How does a binder grip a surface where greasy and polar groups lie side by side? The target here, a pyrin domain-containing protein from Protacanthopterygii, offers helices and loops that mix hydrocarbon side chains with amides and charges. Covering hydrocarbon is generally favorable, but a polar group stripped of its water needs a new partner.

Target sequence, possibly a single domain of the protein: MVISPAQLLNIMEDLNSDELKRFQWYLTQGMGNDYPPIPKSWLENGDRMETVDKMVQSYRLDGAVKITLKILKKMNQNSLAEKLNKYI

The binder is a nanobody (VHH), which starts as: EVQLVESGGGVVQPGGSLRLSCAASGFTFSKDAMSWVRQAPGKGPEWVSSIFEKGNKTLYADSVKGRFTISRDNSKNTLYLQMNSLRPEDTALYYCARDYKRGGEVLYEVSSQGTLVTVSS

Predicted complex (target, then binder):
């Protein structure tokens, strides 16, 4: 069973404002050839739903889930990473 | 009792169109995000499209973007998928699904029946 965009949004809703900005910063840096940077202009002033939308546009839904897991681990957000894994 | 009942599937030629419906009952339809998921023969399930509660946000898999349109009518508790420019690879059993919130989590409930779409030359 595939994860839904609403489930991914639920994970993002548990990030506070500072954490969301750090998450978005990781997206602007990219993660190797598989996850090229998302332009900063796409994410500035964007909320959690807009961030999910841009990740799905850039990486497809399955890629958006994978990069979210990678970023959460880099941010030491282990509880959120576990919650996301339970959706998978 | 929650029920999600799909209809509108059938056999069409490539390039044709179909409109799927999903009639919902037993829950407050307008509070839930809704999705279409499909399963082609011999393959795993594939997310197709989602629409959020008020209908103001839609997302699509790359394989269907530009050809399929998801919509909802909250007054009729009905979810729709307009499928245009159909291709043989769109052949699948199509299911609707709901996302509902419980205790800080989003639970994903997929219908059990589905409606069959066959695109054959």
């Amino acid at each position: 069973m595939v994860i839904s965009p609403a489930q991914l949004l639920n994970i993002m809703e548990d990030l506070n404002s500072d954490e969301l900005k750090r998450f978005q910063w990781y997206l602007t840096q990219g993660m190797g050839n598989d996850y090229p940077p998302i332009p900063k202009s796409w994410l500035e002033n964007g909320d959690r739903m807009e961030t999910v939308d841009k990740m799905v546009q850039s990486y497809r839904l399955d890629g958006a889930v994978k990069i979210t897991l990678k970023i959460l681990k880099k941010m030491n957000q282990n509880s959120l990473a576990e919650k996301l894994n339970k959706y998978i | 009792e929650v029920q999600l009942v799909e209809s509108g599937g059938g056999v069409v030629q490539p390039g044709g169109s179909l409109r799927l419906s999903c009639a919902a009952s037993g829950f407050t339809f307008s509070k839930d995000a809704m999705s279409w998921v499909r399963q082609a023969p011999g393959k795993g399930p594939e997310w197709v499209s989602s629409i959020f509660e008020k209908g103001n946000k839609t997302l699509y898999a790359d394989s269907v973007k530009g050809r399929f349109t998801i919509s909802r009518d909250n007054s009729k508790n009905t979810l729709y998928l307009q499928m245009n420019s159909l291709r043989p690879e769109d052949t699948a059993l199509y299911y609707c699904a709901r996302d509902y919130k419980r205790g800080g989590e989003v639970l994903y409930e997929v219908s059990s029946q589905g409606t069959l779409v066959t695109v054959s030359s």

All structures and binding outcomes here are computed predictions, and none comes from an experiment. Residues are numbered sequentially along each chain, without an antibody numbering scheme. Each step edits the parent, meaning the best design so far.

## Step 1: E105H

Binder E105 only grazes target N10, K83 and Y87. What happens when histidine replaces it?

Prediction: Computed binding goes down sharply, and the edit is dropped. The variant has no reliable pose. Despite its light contact, the glutamate may supply a useful negative charge near target K83.

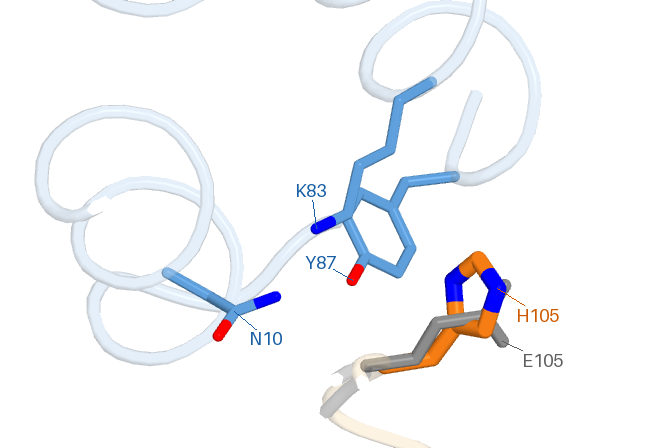
E105H beside target N10, K83 and Y87, with the old side chain gray, the new one orange and target residues blue. Each close-up shows one of several predicted models, with close polar atoms joined by dashes; the description keeps to bonds found in a majority of the models.

## Step 2: L107I

Binder L107 makes no consistent contact with the target. Does a switch to its isomer, isoleucine, matter?

Prediction: Predicted binding is improved, and L107I joins the parent. I107 just brushes target Q7, while binder Y108 gains contact with target I3. Branching closer to the backbone may help the loop position its other residues.

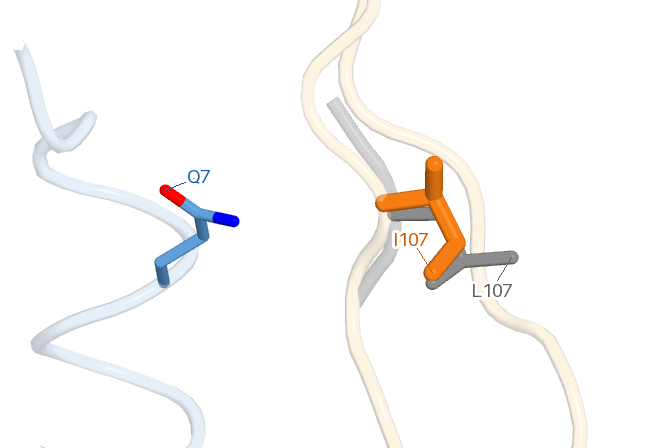
L107I with target Q7.

## Step 3: V106N

Binder V106 rests against target A6, Q7 and N10, and its backbone hydrogen-bonds to Q7 and Y87. How does asparagine fare among these amides?

Prediction: The modelled interaction gets much weaker, so valine stays. No dependable pose emerges. Valine probably provides a snug nonpolar fit that also aligns the backbone hydrogen bonds.

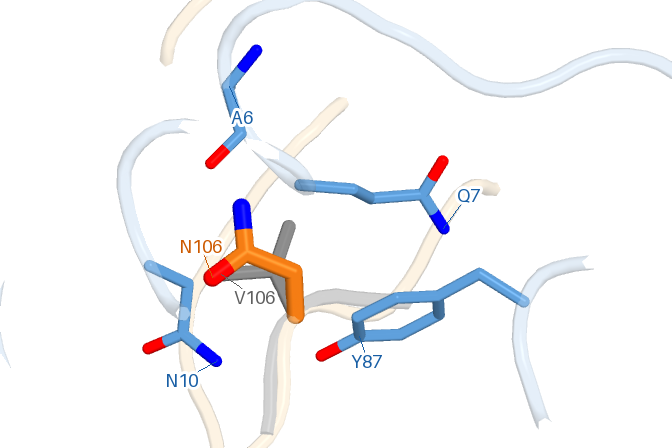
V106N among target A6, Q7, N10 and Y87.

## Step 4: L59N

Binder L59 lies against target P5 and V56. What does asparagine, similarly shaped but polar, do here?

Prediction: Computed binding falls steeply, and the parent keeps leucine. The variant cannot be placed with confidence. An amide likely pays for losing water against hydrocarbon side chains that offer it no hydrogen bond.

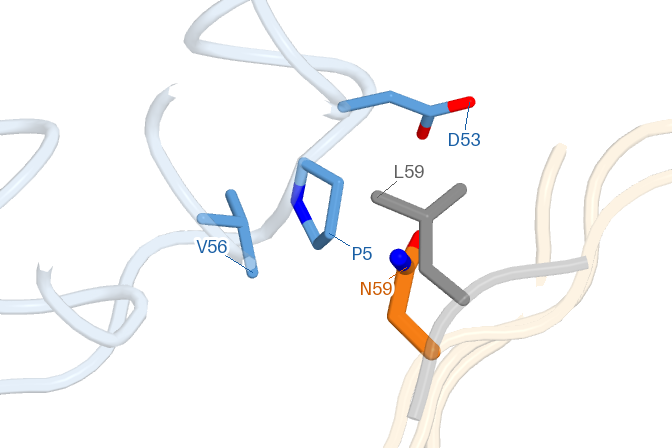
L59N near target P5, D53 and V56.

## Step 5: S50G

Binder S50 touches the ring of target P5. What follows if glycine removes the side chain?

Prediction: Predicted binding is greatly reduced, and serine remains. G50 has no lasting contact with the target. The edit may leave a gap beside the proline or loosen the binder's strand.

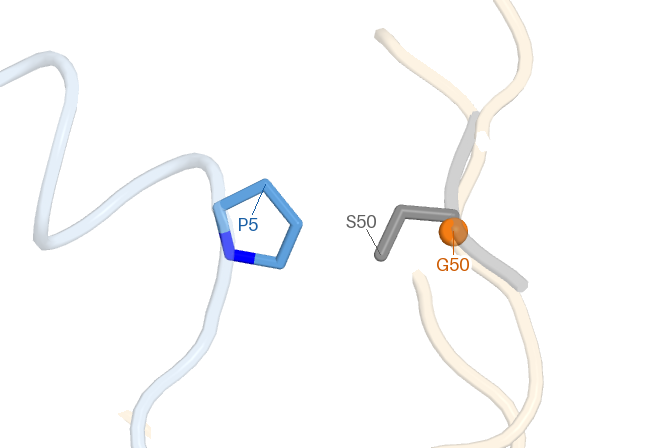
S50G next to target P5.

## Step 6: Y108D

Binder Y108 lies along target V2, I3, S4 and Q7, near the target's N-terminus. What is the effect of trading its ring for aspartate?

Prediction: The modelled interaction becomes far weaker, and the edit is discarded. There is no trustworthy pose to inspect. A short carboxylate plausibly covers little of this stretch and is costly to bury there.

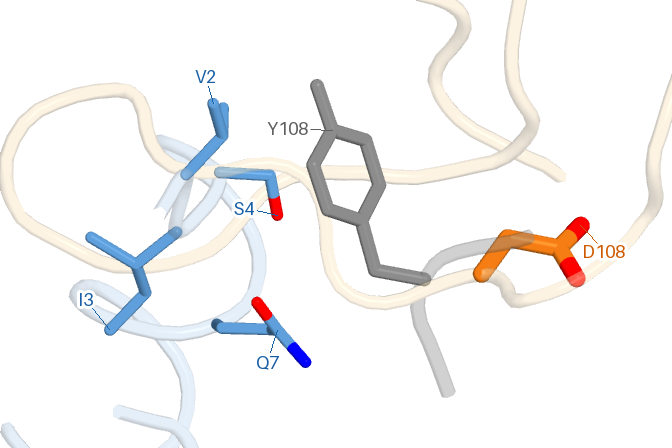
Y108D, overlaid on the parent's pose, with target V2, I3, S4 and Q7.

## Step 7: S50D

Binder S50 meets target P5 with a small, neutral side chain. How does a somewhat larger, acidic one compare?

Prediction: Computed binding goes far down, leaving the parent as it is. The variant finds no convincing pose. Both the extra bulk and the charge may be hard to accommodate against proline.

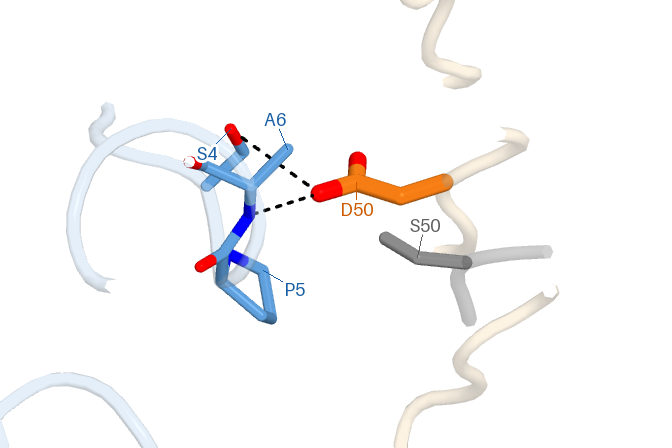
S50D beside target S4, P5 and A6.

## Step 8: K57H

Binder K57 contacts target M49 and D53, forming a salt bridge with the latter. What changes with histidine, which is shorter and usually neutral?

Prediction: The modelled interaction gets stronger, and K57H is carried forward. H57 still leans on target M49 and now hydrogen-bonds to D53. The ring may serve both neighbors while giving up less flexibility and hydration than lysine does.

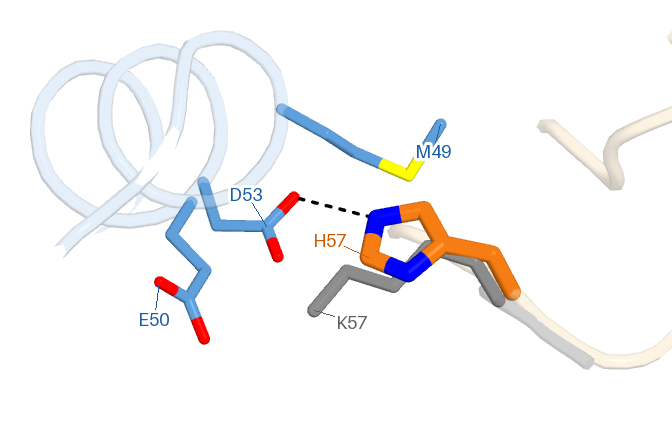
K57H with target M49, E50 and D53.

## Step 9: S50R

Binder S50 still sits against target P5 in the new parent. What does long, positively charged arginine do in its place?

Prediction: Predicted binding is severely reduced, so serine is retained. No well-defined pose results. The likely difficulty is fitting a large charged group into a space suited to serine.

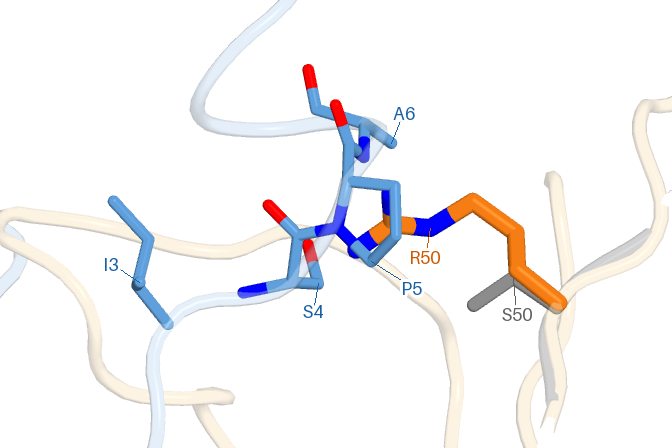
R50 from the S50R edit, overlaid on the parent's pose, with target I3, S4, P5 and A6.

## Step 10: D99E

Binder D99 hydrogen-bonds to target S4 and touches A6. Glutamate keeps the charge and adds a methylene group, so does length matter?

Prediction: Computed binding drops heavily, and aspartate stays. E99 keeps the bond to target S4, but both it and binder V106 lose contact with target A6. The longer chain may preserve its bond only by nudging the surfaces apart.

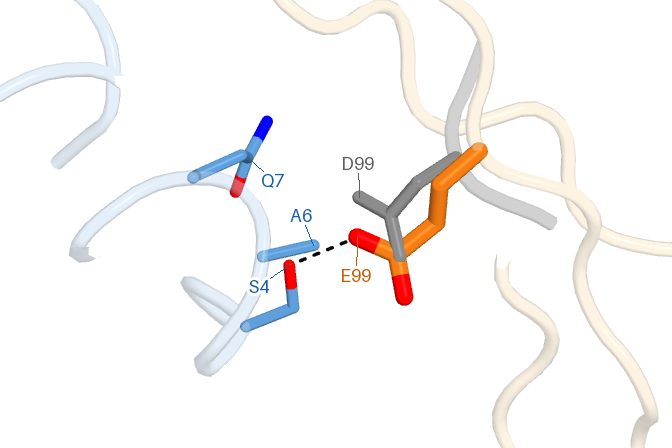
D99E near target S4, A6 and Q7.

## Step 11: L59F

Binder L59 covers target P5 and V56. How does this patch respond to phenylalanine, a larger hydrophobic residue?

Prediction: The modelled interaction gets weaker, and the edit is left behind. F59 keeps those contacts and adds target V52 and D53. Binder D62 reaches target R60, but binder W47 loses target V56. The ring seems to shift the fit, so a wider footprint need not be a better one.

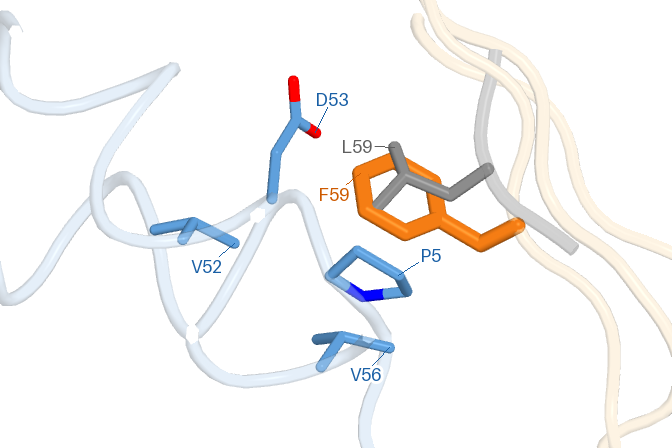
L59F among target P5, V52, D53 and V56.

## Step 12: E105I

In the current parent, binder E105 rests on target Y87. What comes of putting nonpolar isoleucine against that ring?

Prediction: Predicted binding is much reduced, and glutamate remains. I105 still meets target Y87, and binder D62 gains target R60, so contacts alone do not explain the loss. As with histidine, attraction to nearby target K83 and K86 may be missing.

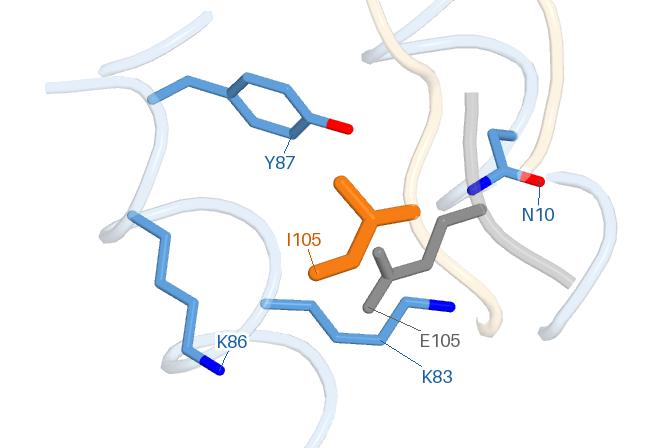
E105I with target N10, K83, K86 and Y87.

## Step 13: F52L

Binder F52 spans target P5, A6, L9 and M49. How does leucine, hydrophobic but smaller, fare on this surface?

Prediction: Computed binding goes down a long way, so the parent keeps phenylalanine. L52 reaches only target M49. The broad ring appears necessary to bridge the whole nonpolar patch.

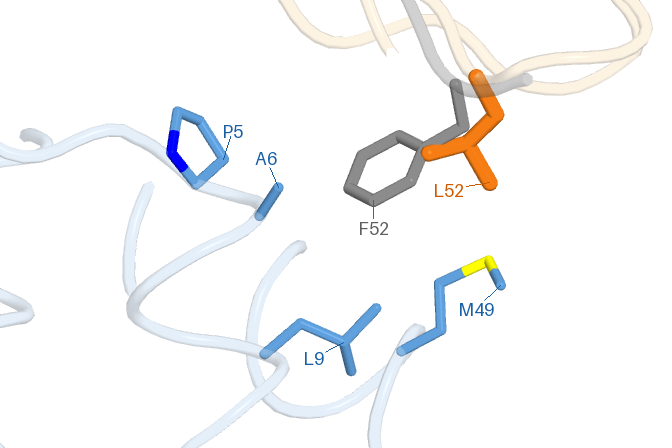
F52L facing target P5, A6, L9 and M49.

## Step 14: Y108R

Binder Y108 now contacts target V2, S4 and Q7. What happens with arginine here?

Prediction: Predicted binding is essentially unchanged, and the parent stands. R108 touches target M1 and S4 and hydrogen-bonds to the backbone of V2, while binder K101 gains a salt bridge to target E13. These gains may roughly offset the loss of the ring's packing.

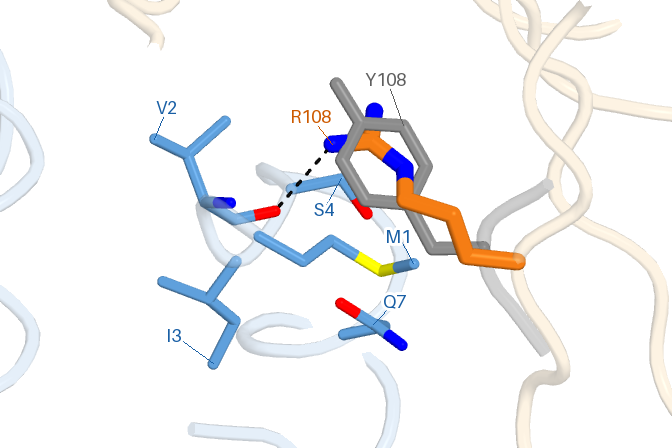
Y108R along target M1, V2, I3, S4 and Q7.

## Step 15: Y108L

The same binder tyrosine, against target V2, S4 and Q7, becomes leucine. What does a smaller, aliphatic side chain do?

Prediction: Computed binding goes up, and Y108L enters the parent. L108 retains target V2 and S4 but gives up Q7, and binder V37 now meets target V2. Less bulk may let the target's N-terminus settle closer to the nanobody framework.

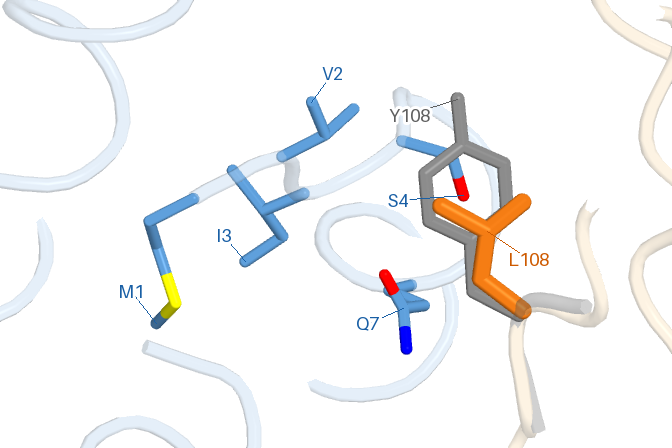
Y108L along target M1, V2, I3, S4 and Q7.

## Step 16: L108Q

Binder L108 presses against target V2 and S4. Does it matter if glutamine, of similar size, makes this position polar?

Prediction: The modelled interaction holds about level, and leucine stays. Q108 exchanges that packing for a hydrogen bond to the backbone of target V2, and binder P45 picks up target M1. Moderate size without charge seems to count for more here than hydrophobicity.

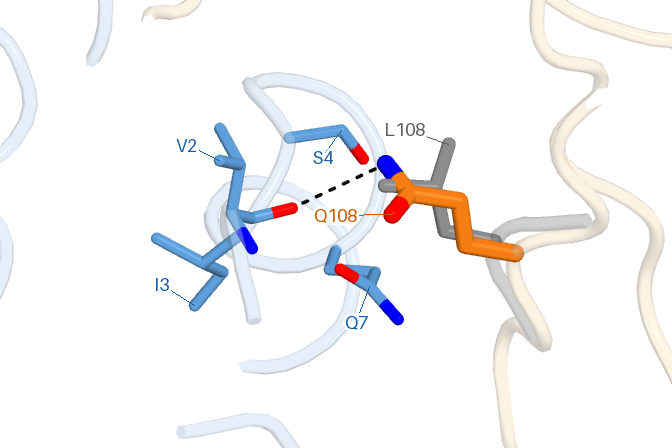
L108Q beside target V2, I3, S4 and Q7.

## Step 17: S50D

Binder S50 still touches target P5, but the parent has gained K57H + Y108L since step 7. How does aspartate fare in this setting?

Prediction: Predicted binding is again greatly reduced, and serine is kept. This time D50 is seen touching target P5 and hydrogen-bonding to the backbone of A6. That bond probably cannot repay the cost of burying a charge.

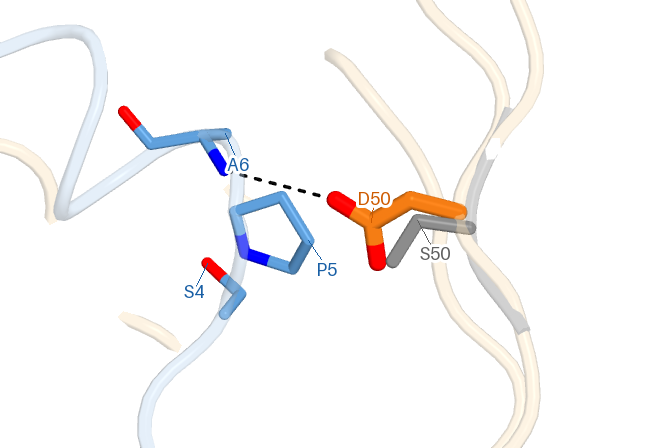
S50D with target S4, P5 and A6.

## Step 18: D99S

Binder D99 holds its hydrogen bond to target S4 and its contact with A6. What does serine, a shorter hydrogen-bonding residue, make of them?

Prediction: The modelled interaction weakens greatly, so aspartate remains. S99 merely skims target S4 and A6, without the bond. Together with the glutamate result, this suggests that the polar group must sit at just the distance aspartate provides.

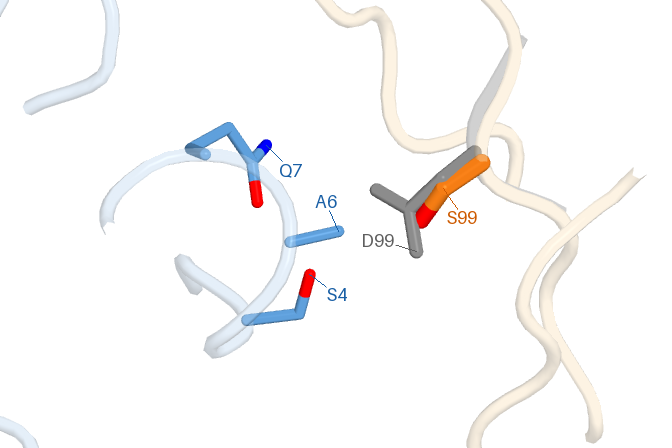
D99S near target S4, A6 and Q7.

## Step 19: G104Q

Binder G104 hydrogen-bonds through its backbone to target N10 and K83. What follows from giving it a glutamine side chain?

Prediction: Computed binding stays about the same, and the parent keeps glycine. Q104 makes the same backbone bonds, which suggests that the main chain does the work here.

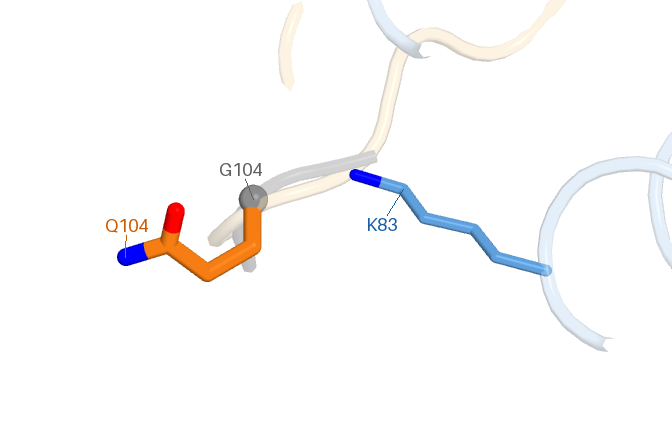
G104Q beside target K83.

## The resulting design

The best design overall carries K57H + L107I + Y108L. Its predicted binding is much improved over the start, and its interface is modelled with confidence.

Its sequence is: EVQLVESGGGVVQPGGSLRLSCAASGFTFSKDAMSWVRQAPGKGPEWVSSIFEKGNHTLYADSVKGRFTISRDNSKNTLYLQMNSLRPEDTALYYCARDYKRGGEVILEVSSQGTLVTVSS

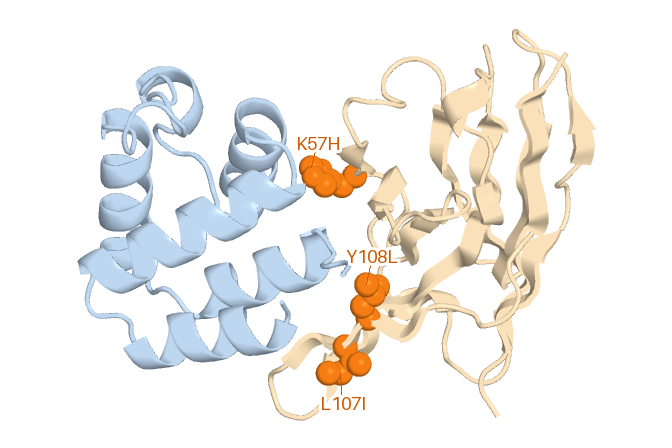
The whole final complex, with the target pale blue, the binder pale orange and the side chains changed by K57H + L107I + Y108L as orange spheres.

## What this target wants

The predictions favor closely fitted hydrophobic cover for target P5, A6, L9, M49 and V56. On the binder, that means an aromatic ring at 52, leucine at 59 and a small, neutral serine at 50. Binder W47, never edited, also meets target P5, along with L61. Beside this patch, histidine is preferred to lysine at binder position 57, facing target M49 and D53.

Along the binder's long loop, the predictions favor aspartate at 99 to reach target S4, valine at 106 for packing and backbone bonding, and glutamate at 105 near the target's lysines. Isoleucine at 107 seems to help indirectly. Position 108 does best with a medium-sized, uncharged residue, either leucine or glutamine, and 104 accepts glutamine as well as glycine.

The changes to avoid, as modelled, are adding charge or removing the side chain at binder position 50, shrinking 52, enlarging 59, placing asparagine at 59 or 106, altering the reach of 99, removing the acid at 105 and putting aspartate at 108. An added contact or hydrogen bond does not by itself raise predicted binding, so size and charge should be matched to each position first.